# Mutating a nanobody against a zinc-finger domain-containing protein

The target is a zinc-finger domain-containing protein from Pseudonocardiaceae.

Target sequence: MKPEDIAETAWTRYRWRKVNTVHDQATECAGEVRHHTYRFYMPDSPRYERCVGLGWCSRCRRWQATMVHVPRAVDLPDPLAGLDPDQRDRLRRSEYALVRHLDRVDRRNAKP

Starting nanobody, numbered sequentially along its chain: EVQLVESGGGLVQAGGSLRLSCVASGILLGDYLLAWYRQPPGNERDWVATIVGDTTYYADSVKGRFTVSRDNAKNTLYLQMNSLEPEDTATYYCWDNHRFIWGQGTLVTVSS

In silico complex, binder last:
């Protein structure tokens, strides 16, 4: 067992929670809602414009997913560009894993 | 506080018209992707119309009858609905993709 397994146990206590709305009227959190909208289907799919909108807050660890219609002509960044195929496949199959990944990337990019 | 507030819903006879408003507070709508969705009773939320900059997009079921527009001076997104049909009965929601927020909804009931 690696020391990281102890850290994972501590992180389990603060698990990410899927909710309908990250910060609703009852939410007592001053954190910022971060978000990413991405194309789930291939460009030749008739469903290409059905996108996934992910919202989350790093402080309260709440997250949501919703269908967002994004017209074909609107360019969206690919959040998984630069990941190997196995990582990409794993993240596409789990919105939870994707939220955690995007949160880590977003926090890393915000460092001075 | 950042909010989107829809208004203008109500009861209308088939063939009639309504104009919905979505007023933003705490943010500027700007030229970002803004959209209208609707949720018919007992059904999923469906996409209705989108505006990005000056370009508009419509679901096939509303093309030619509905017009989306934005007035940045009033910080308001509009949906002009003409030739209303009973199948247009739904709670209508506005969506700001940049801020990742929904409005609370306004109910439209179209009676035959």
């Amino acid at each position: 067992m690696k020391p990281e397994d102890i850290a994972e146990t501590a992180w389990t206590r603060y698990r990410w929670r899927k909710v309908n709305t990250v910060h609703d009227q009852a939410t007592e959190c001053a954190g910022e809602v971060r978000h990413h909208t991405y194309r789930f289907y291939m460009p030749d799919s008739p469903r290409y414009e059905r996108c996934v909108g992910l919202g989350w807050c790093s402080r309260c660890r709440r997250w949501q997913a919703t269908m967002v219609h994004v017209p074909r002509a609107v360019d969206l960044p690919d959040p998984l560009a630069g990941l190997d195929p196995d990582q990409r496949d794993r993240l596409r199959r789990s919105e939870y894993a994707l939220v955690r990944h995007l949160d880590r990337v977003d926090r890393r990019n915000a460092k001075p | 506080e950042v909010q989107l507030v829809e208004s203008g819903g109500g009861l209308v006879q088939a063939g009639g018209s309504l104009r919905l408003s979505c007023v933003a507070s705490g943010i500027l709508l700007g030229d970002y992707l803004l959209a209208w969705y609707r949720q018919p009773p007992g059904n999923e939320r469906d996409w209705v119309a989108t505006i990005v900059g000056d370009t508009t997009y419509y679901a096939d079921s509303v093309k030619g009858r509905f017009t989306v527009s934005r007035d940045n001076a009033k910080n308001t997104l509009y949906l002009q609905m003409n030739s209303l049909e009973p199948e247009d009965t739904a709670t209508y929601y506005c969506w700001d993709n940049h801020r990742f927020i929904w409005g609370q909804g306004t109910l439209v009931t179209v009676s035959s």

Every structure and every change in binding described here comes from computation, not experiment.

## CDR3 and the target's strands

Step 1 makes F100V in the starting nanobody, our first reference (the best design so far). F100, in the binder's CDR3 loop, lies against the target's strands at H35, G53, L54, G55, Q64 and T66. In the prediction, the mutation seems to hurt binding badly, and no reliable bound arrangement emerges. Glycines have no side chain and so leave room for a partner's; short, branched valine probably cannot fill that room.

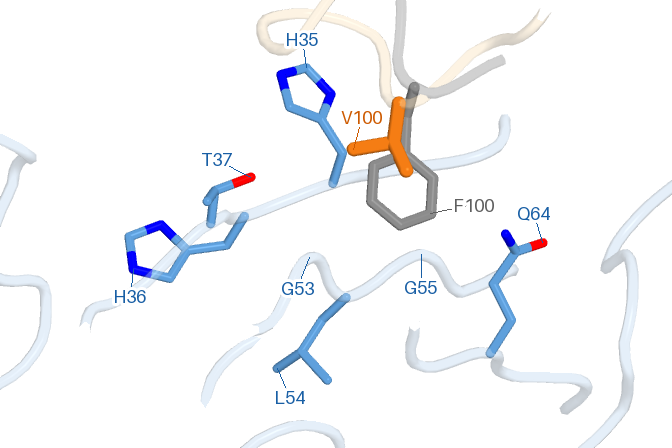
F100V beside target H35, G53, L54, G55 and Q64, with the old side chain in gray, the new one in orange and target residues in blue. In every panel, a dashed line is a polar contact in that particular model; the text follows the consensus of the predictions, so the two can differ.

Step 2 tries R99E next door in CDR3, where the binder's arginine only grazes target H35. Predicted binding is far worse than that of the reference, and the nanobody cannot be placed with confidence. So slight a contact does not explain the loss. Reversing the charge may disturb the loop or its wider attraction to the target.

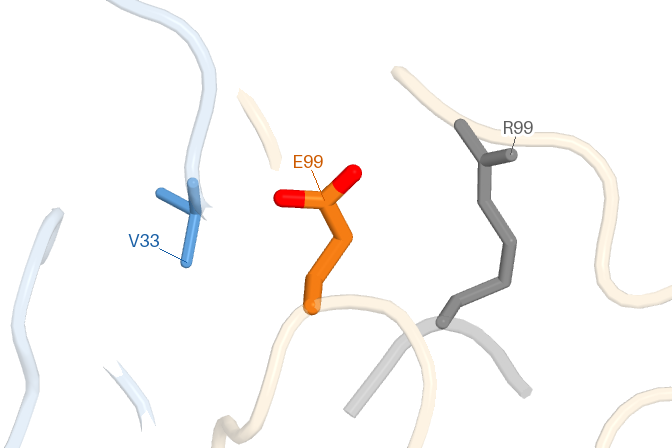
R99E near target V33.

Step 3 is F100Q, again replacing the ring that covers the target's glycine patch. With it, the binder is expected to grip far more loosely than the reference, and its position becomes uncertain. Glutamine reaches farther than valine, but burying its polar amide without hydrogen-bond partners would be costly.

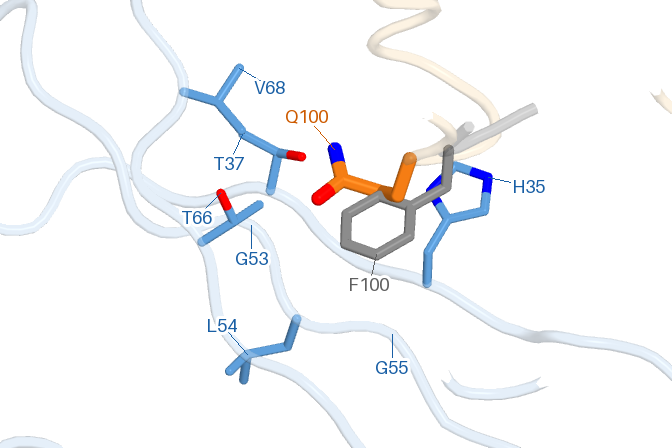
F100Q laid onto the earlier design's pose, with target H35, G53, L54, G55 and T66.

## CDR2 and CDR3 together

Step 4 pairs T50S with F100E. The binder's T50, in CDR2, rests on target P71, while F100 covers the strands. The pair seems to damage predicted binding severely, leaving no dependable pose. Serine gives up a methyl group, and glutamate puts a charge where a nonpolar ring was. The second looks the costlier change, but this step cannot separate them.

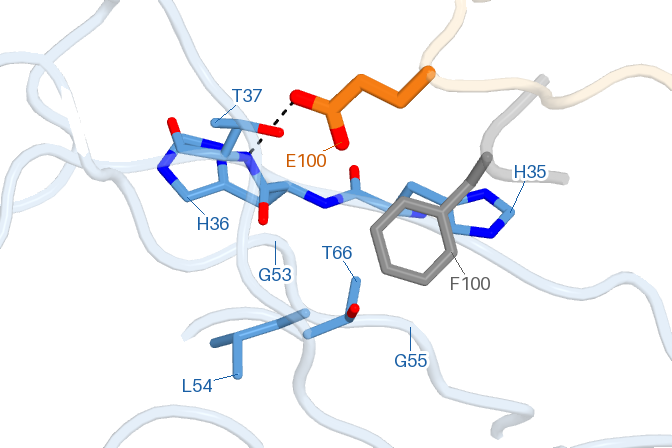
F100E with target H35, T37, G53, G55 and T66.

Step 5 combines Y57K and F100M. The binder's Y57, in CDR2, leans on target P71, and F100 still occupies the glycine patch. Modelled binding is better than that of the reference, so both mutations are carried forward.

Binder K57 keeps the P71 contact and forms a salt bridge with target E49. Binder M100 packs against target H35, G53, L54, G55 and Q64, and makes a backbone hydrogen bond with Q64. It no longer touches target T66, which the binder's W95 now covers, and binder T50 gains a hydrogen bond to the backbone of target H69. Long, flexible and nonpolar, methionine may mould to the patch better than a rigid ring, although neither mutation can take the credit from this step alone.

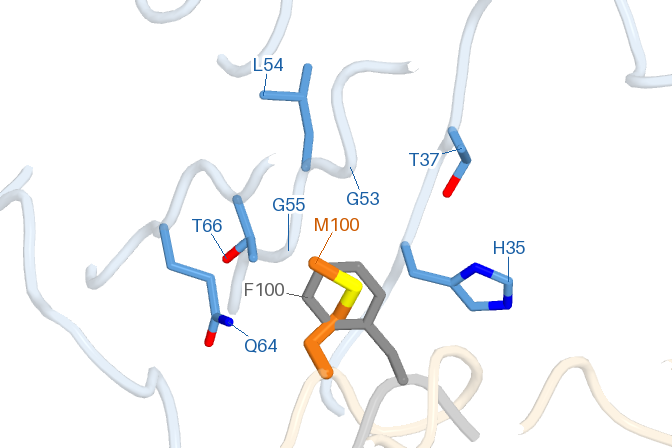
F100M with target H35, G53, L54, G55, Q64 and T66.

## CDR1 and the binder's N-terminus

Step 6 makes L29N in CDR1, where the binder's leucine has no lasting contact with the target. The resulting binder is predicted to hold on more tightly than the reference and takes its place.

N29 makes no lasting contact either. Elsewhere, binder Q3 settles against target Q25, while the binder's T50 hydrogen bond and K57 salt bridge both disappear. These contacts do not readily explain the gain, which may come indirectly from the shape of CDR1.

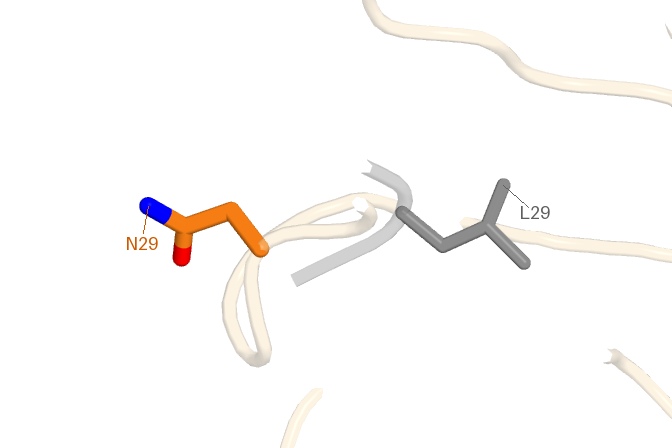
L29N with the old binder laid onto the new pose and no target residue close enough to draw.

## Hydrogen bonds in CDR3 and the edge of CDR2

Step 7 introduces N97Q in CDR3, where the binder's asparagine hydrogen-bonds to target T37. The mutation appears to weaken predicted binding greatly. Q97 still bonds to T37, so the contact alone does not explain the drop. The extra methylene may force the loop to adjust in order to keep that bond.

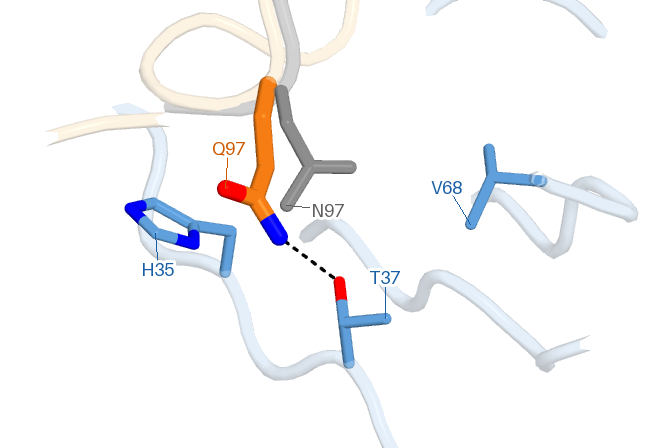
N97Q with target H35, T37 and V68.

Step 8 combines T55S with M100F. The binder's T55, in CDR2, has no persistent target contact, while M100 fills the glycine patch and bonds to target Q64. Computed binding falls far below that of the reference.

S55 also stays clear of the target. F100 covers the same residues as methionine but lacks the backbone bond with Q64. The binder's H98 trades its packing and previous hydrogen bond with target H35 for a backbone bond, and binder Q3 leaves target Q25. The ring may be unsettling CDR3, and the return of the salt bridge between binder K57 and target E49 does not compensate.

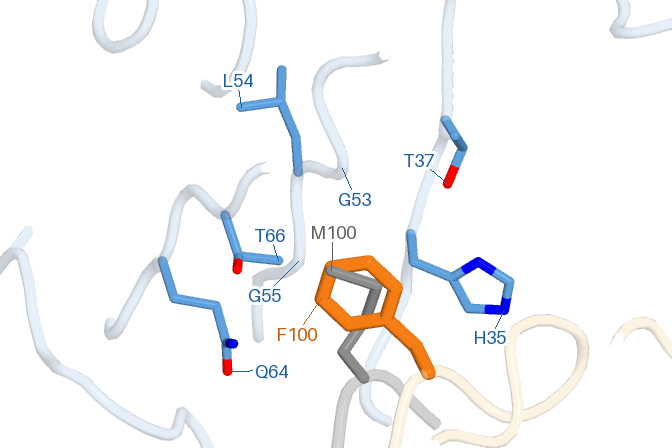
M100F with target H35, G53, L54, G55 and Q64.

Step 9 makes T55S alone, removing a methyl group from that same non-contacting threonine. This binder is expected to grip more loosely than the reference, which stays.

S55 now touches target P71, and the interface shifts. Binder T50 leaves P71 and bonds to the backbone of target H69, binder Y37 moves its hydrogen bond from the backbone of H69 to that of target M67, and binder L33 replaces W95 on target V68. Threonine may help hold CDR2 in shape. The loss is smaller than in step 8, suggesting that M100F added harm of its own there.

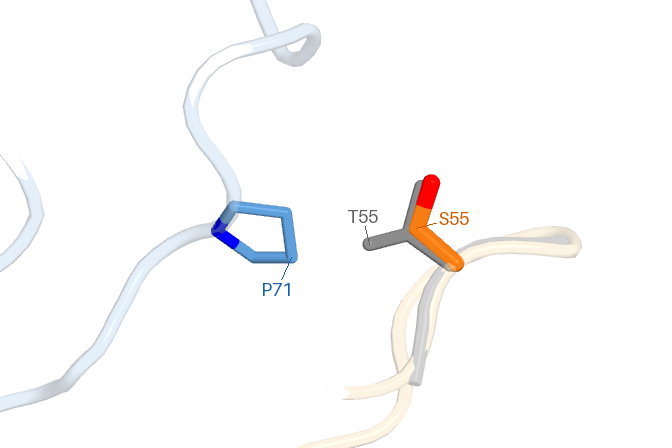
T55S near target P71, with the old binder laid onto the new pose.

Step 10 tries N97Y, replacing the binder's small amide partner for target T37 with an aromatic ring. The prediction points to a large loss of binding. The nanobody adopts a different pose, with Y97 against target V70 and P71 and no bond to T37. Tyrosine is probably too bulky for the original site.

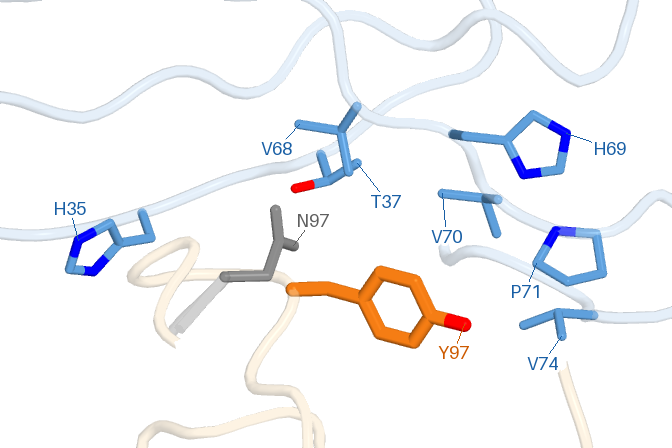
N97Y with target T37, V68, V70 and P71.

Step 11 is H98D in CDR3. The binder's histidine both packs against and hydrogen-bonds to target H35. Predicted binding is worse than that of the reference. D98 retains both kinds of contact, so the cause is unclear. Aspartate offers less surface than a ring, and its charge may be costly to shield from water.

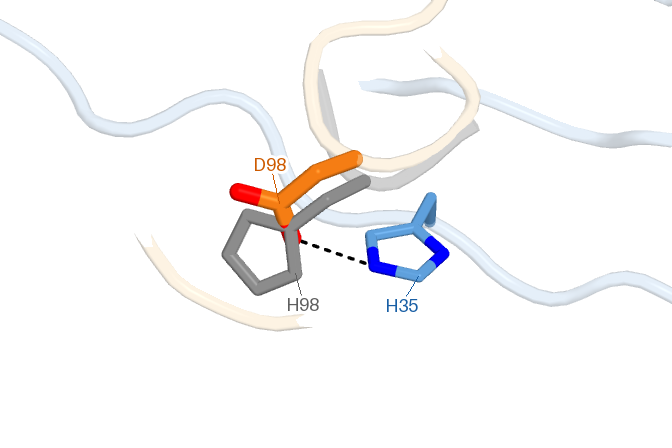
H98D beside target H35.

Step 12 makes N97P, again removing the binder's amide that bonds to target T37. The modelled grip is far looser than the reference's, with no trustworthy pose. Proline cannot make that side-chain bond, and it constrains the backbone. Taken with glutamine and tyrosine, this suggests that the site needs both asparagine's polarity and its short reach.

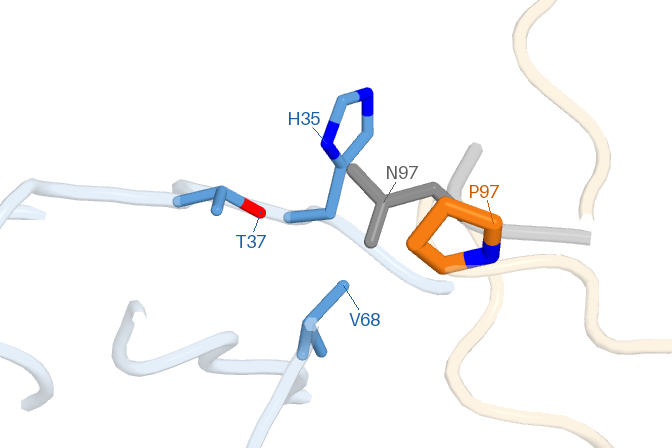
N97P laid onto the earlier design's pose, with target H35, T37 and V68.

## CDR2 and the target's loop around P71

Step 13 pairs T50L with K57R, changing two binder residues that both rest on target P71. Together they seem to hurt predicted binding badly, and no convincing complex forms. Both side chains grow and might crowd the loop, but either mutation could be responsible.

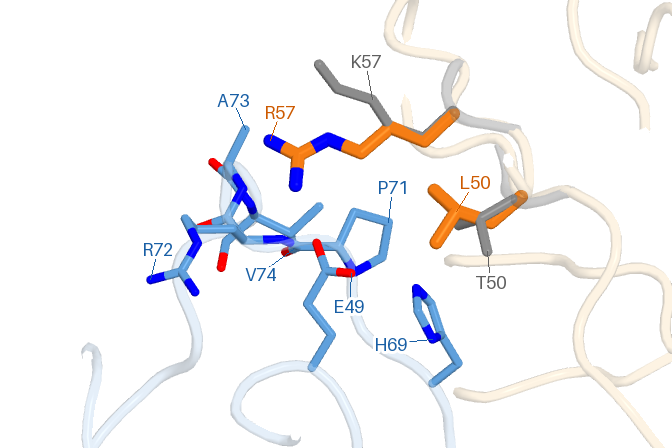
T50L and K57R laid onto the earlier design's pose, with target E49, H69, P71, A73 and V74.

Step 14 makes K57F alone. In the reference, the binder's lysine touches target P71 and has no salt bridge. Computed binding is better than that of the reference, and F57 is carried forward.

The ring keeps P71 and extends onto target A73 and V74. This nonpolar stretch of loop probably suits a flat hydrophobic side chain better than a charged one. The original tyrosine also had a ring but touched only P71, perhaps because its hydroxyl favored a different orientation.

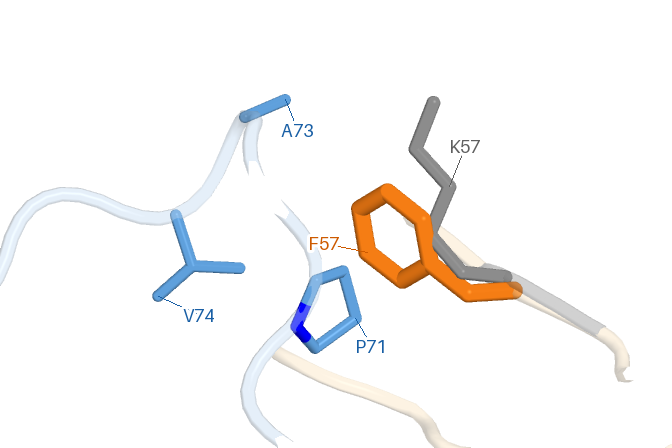
K57F with target P71, A73 and V74.

## Around the target's H35 and V70

Step 15 combines H98R and M100F. The binder's H98 packs against and bonds to target H35, while M100 spans the glycine patch to target Q64. With both mutations, the binder is predicted to hold far more loosely than the reference.

R98 keeps only a backbone hydrogen bond with H35, and F100 loses Q64 altogether, although binder Y37 gains packing on target H69. The weakened CDR3 contacts plausibly account for the drop. This echoes step 8, but the blame cannot be divided between the mutations.

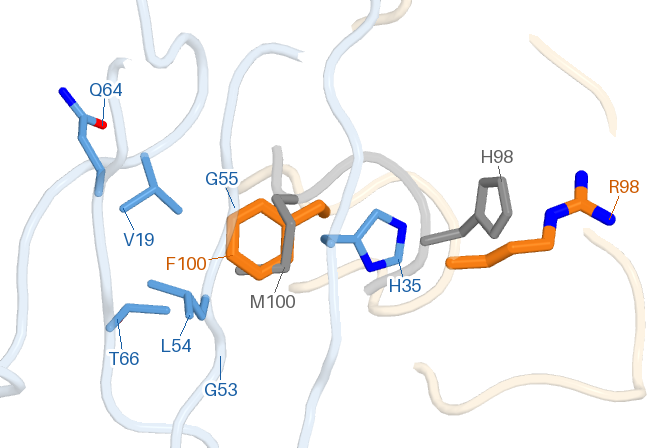
H98R and M100F with target H35, G53, L54, G55 and Q64.

Step 16 pairs L33Q with R99Y. The binder's L33, in CDR1, sits against target V70, and R99 just brushes target V33. The pair appears to reduce predicted binding, so neither is kept.

Q33 and Y99 touch the same partners as before. Binder Y32, Y37 and W47 gain packing on target H35, H69 and P71 respectively, while binder T50 loses P71 and H98 stops packing on H35. A polar amide may suit valine poorly, or the loss of arginine may matter, as step 2 hinted.

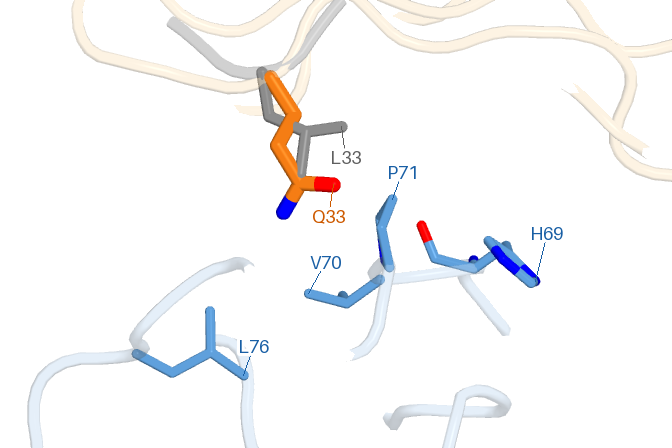
L33Q with target H69, V70, P71 and L76.

## The whole interface

The best design is the reference from step 14, which differs from the start by L29N, Y57F and F100M. It is predicted to bind far better than the starting nanobody, through a confidently modelled interface.

Final sequence: EVQLVESGGGLVQAGGSLRLSCVASGILNGDYLLAWYRQPPGNERDWVATIVGDTTFYADSVKGRFTVSRDNAKNTLYLQMNSLEPEDTATYYCWDNHRMIWGQGTLVTVSS

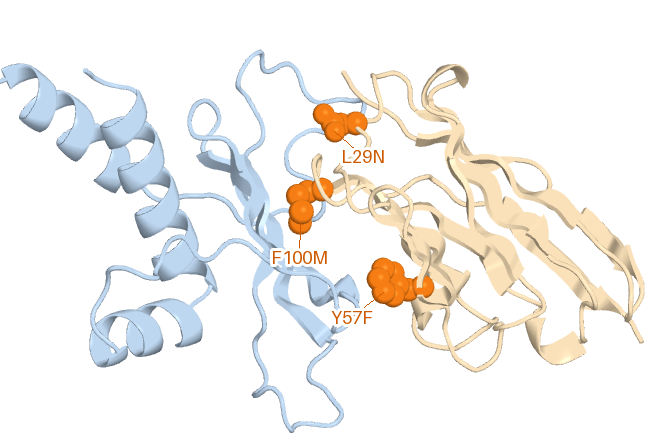
The final complex, with the target in pale blue, the binder in pale orange and the side chains that differ from the start as orange spheres.

On the target's strands, the predictions favor a long nonpolar side chain at binder position 100 to cover G53, L54 and G55. Methionine looks best and phenylalanine workable, while the designs with valine, glutamine or glutamate there lose their pose. Nearby, they favor the short amide of binder N97 for target T37 and the ring of binder H98 for target H35.

On the target's loop, they favor a hydrophobic ring at binder position 57 across P71, A73 and V74. Binder T50 rests on P71 and L33 on V70, though both were changed only alongside other mutations. Other contacts go untested: binder Y37 and W47 on target H69, W95 on target T66 and V68, and E1 and Q3 on target Q25.

The predictions argue against acidic residues at binder positions 98 to 100, and against a longer, bulkier or more rigid residue at 97. They also favor N29, T55 and R99, which have little or no target contact, so a binder position should not be assumed free to change just because it looks idle.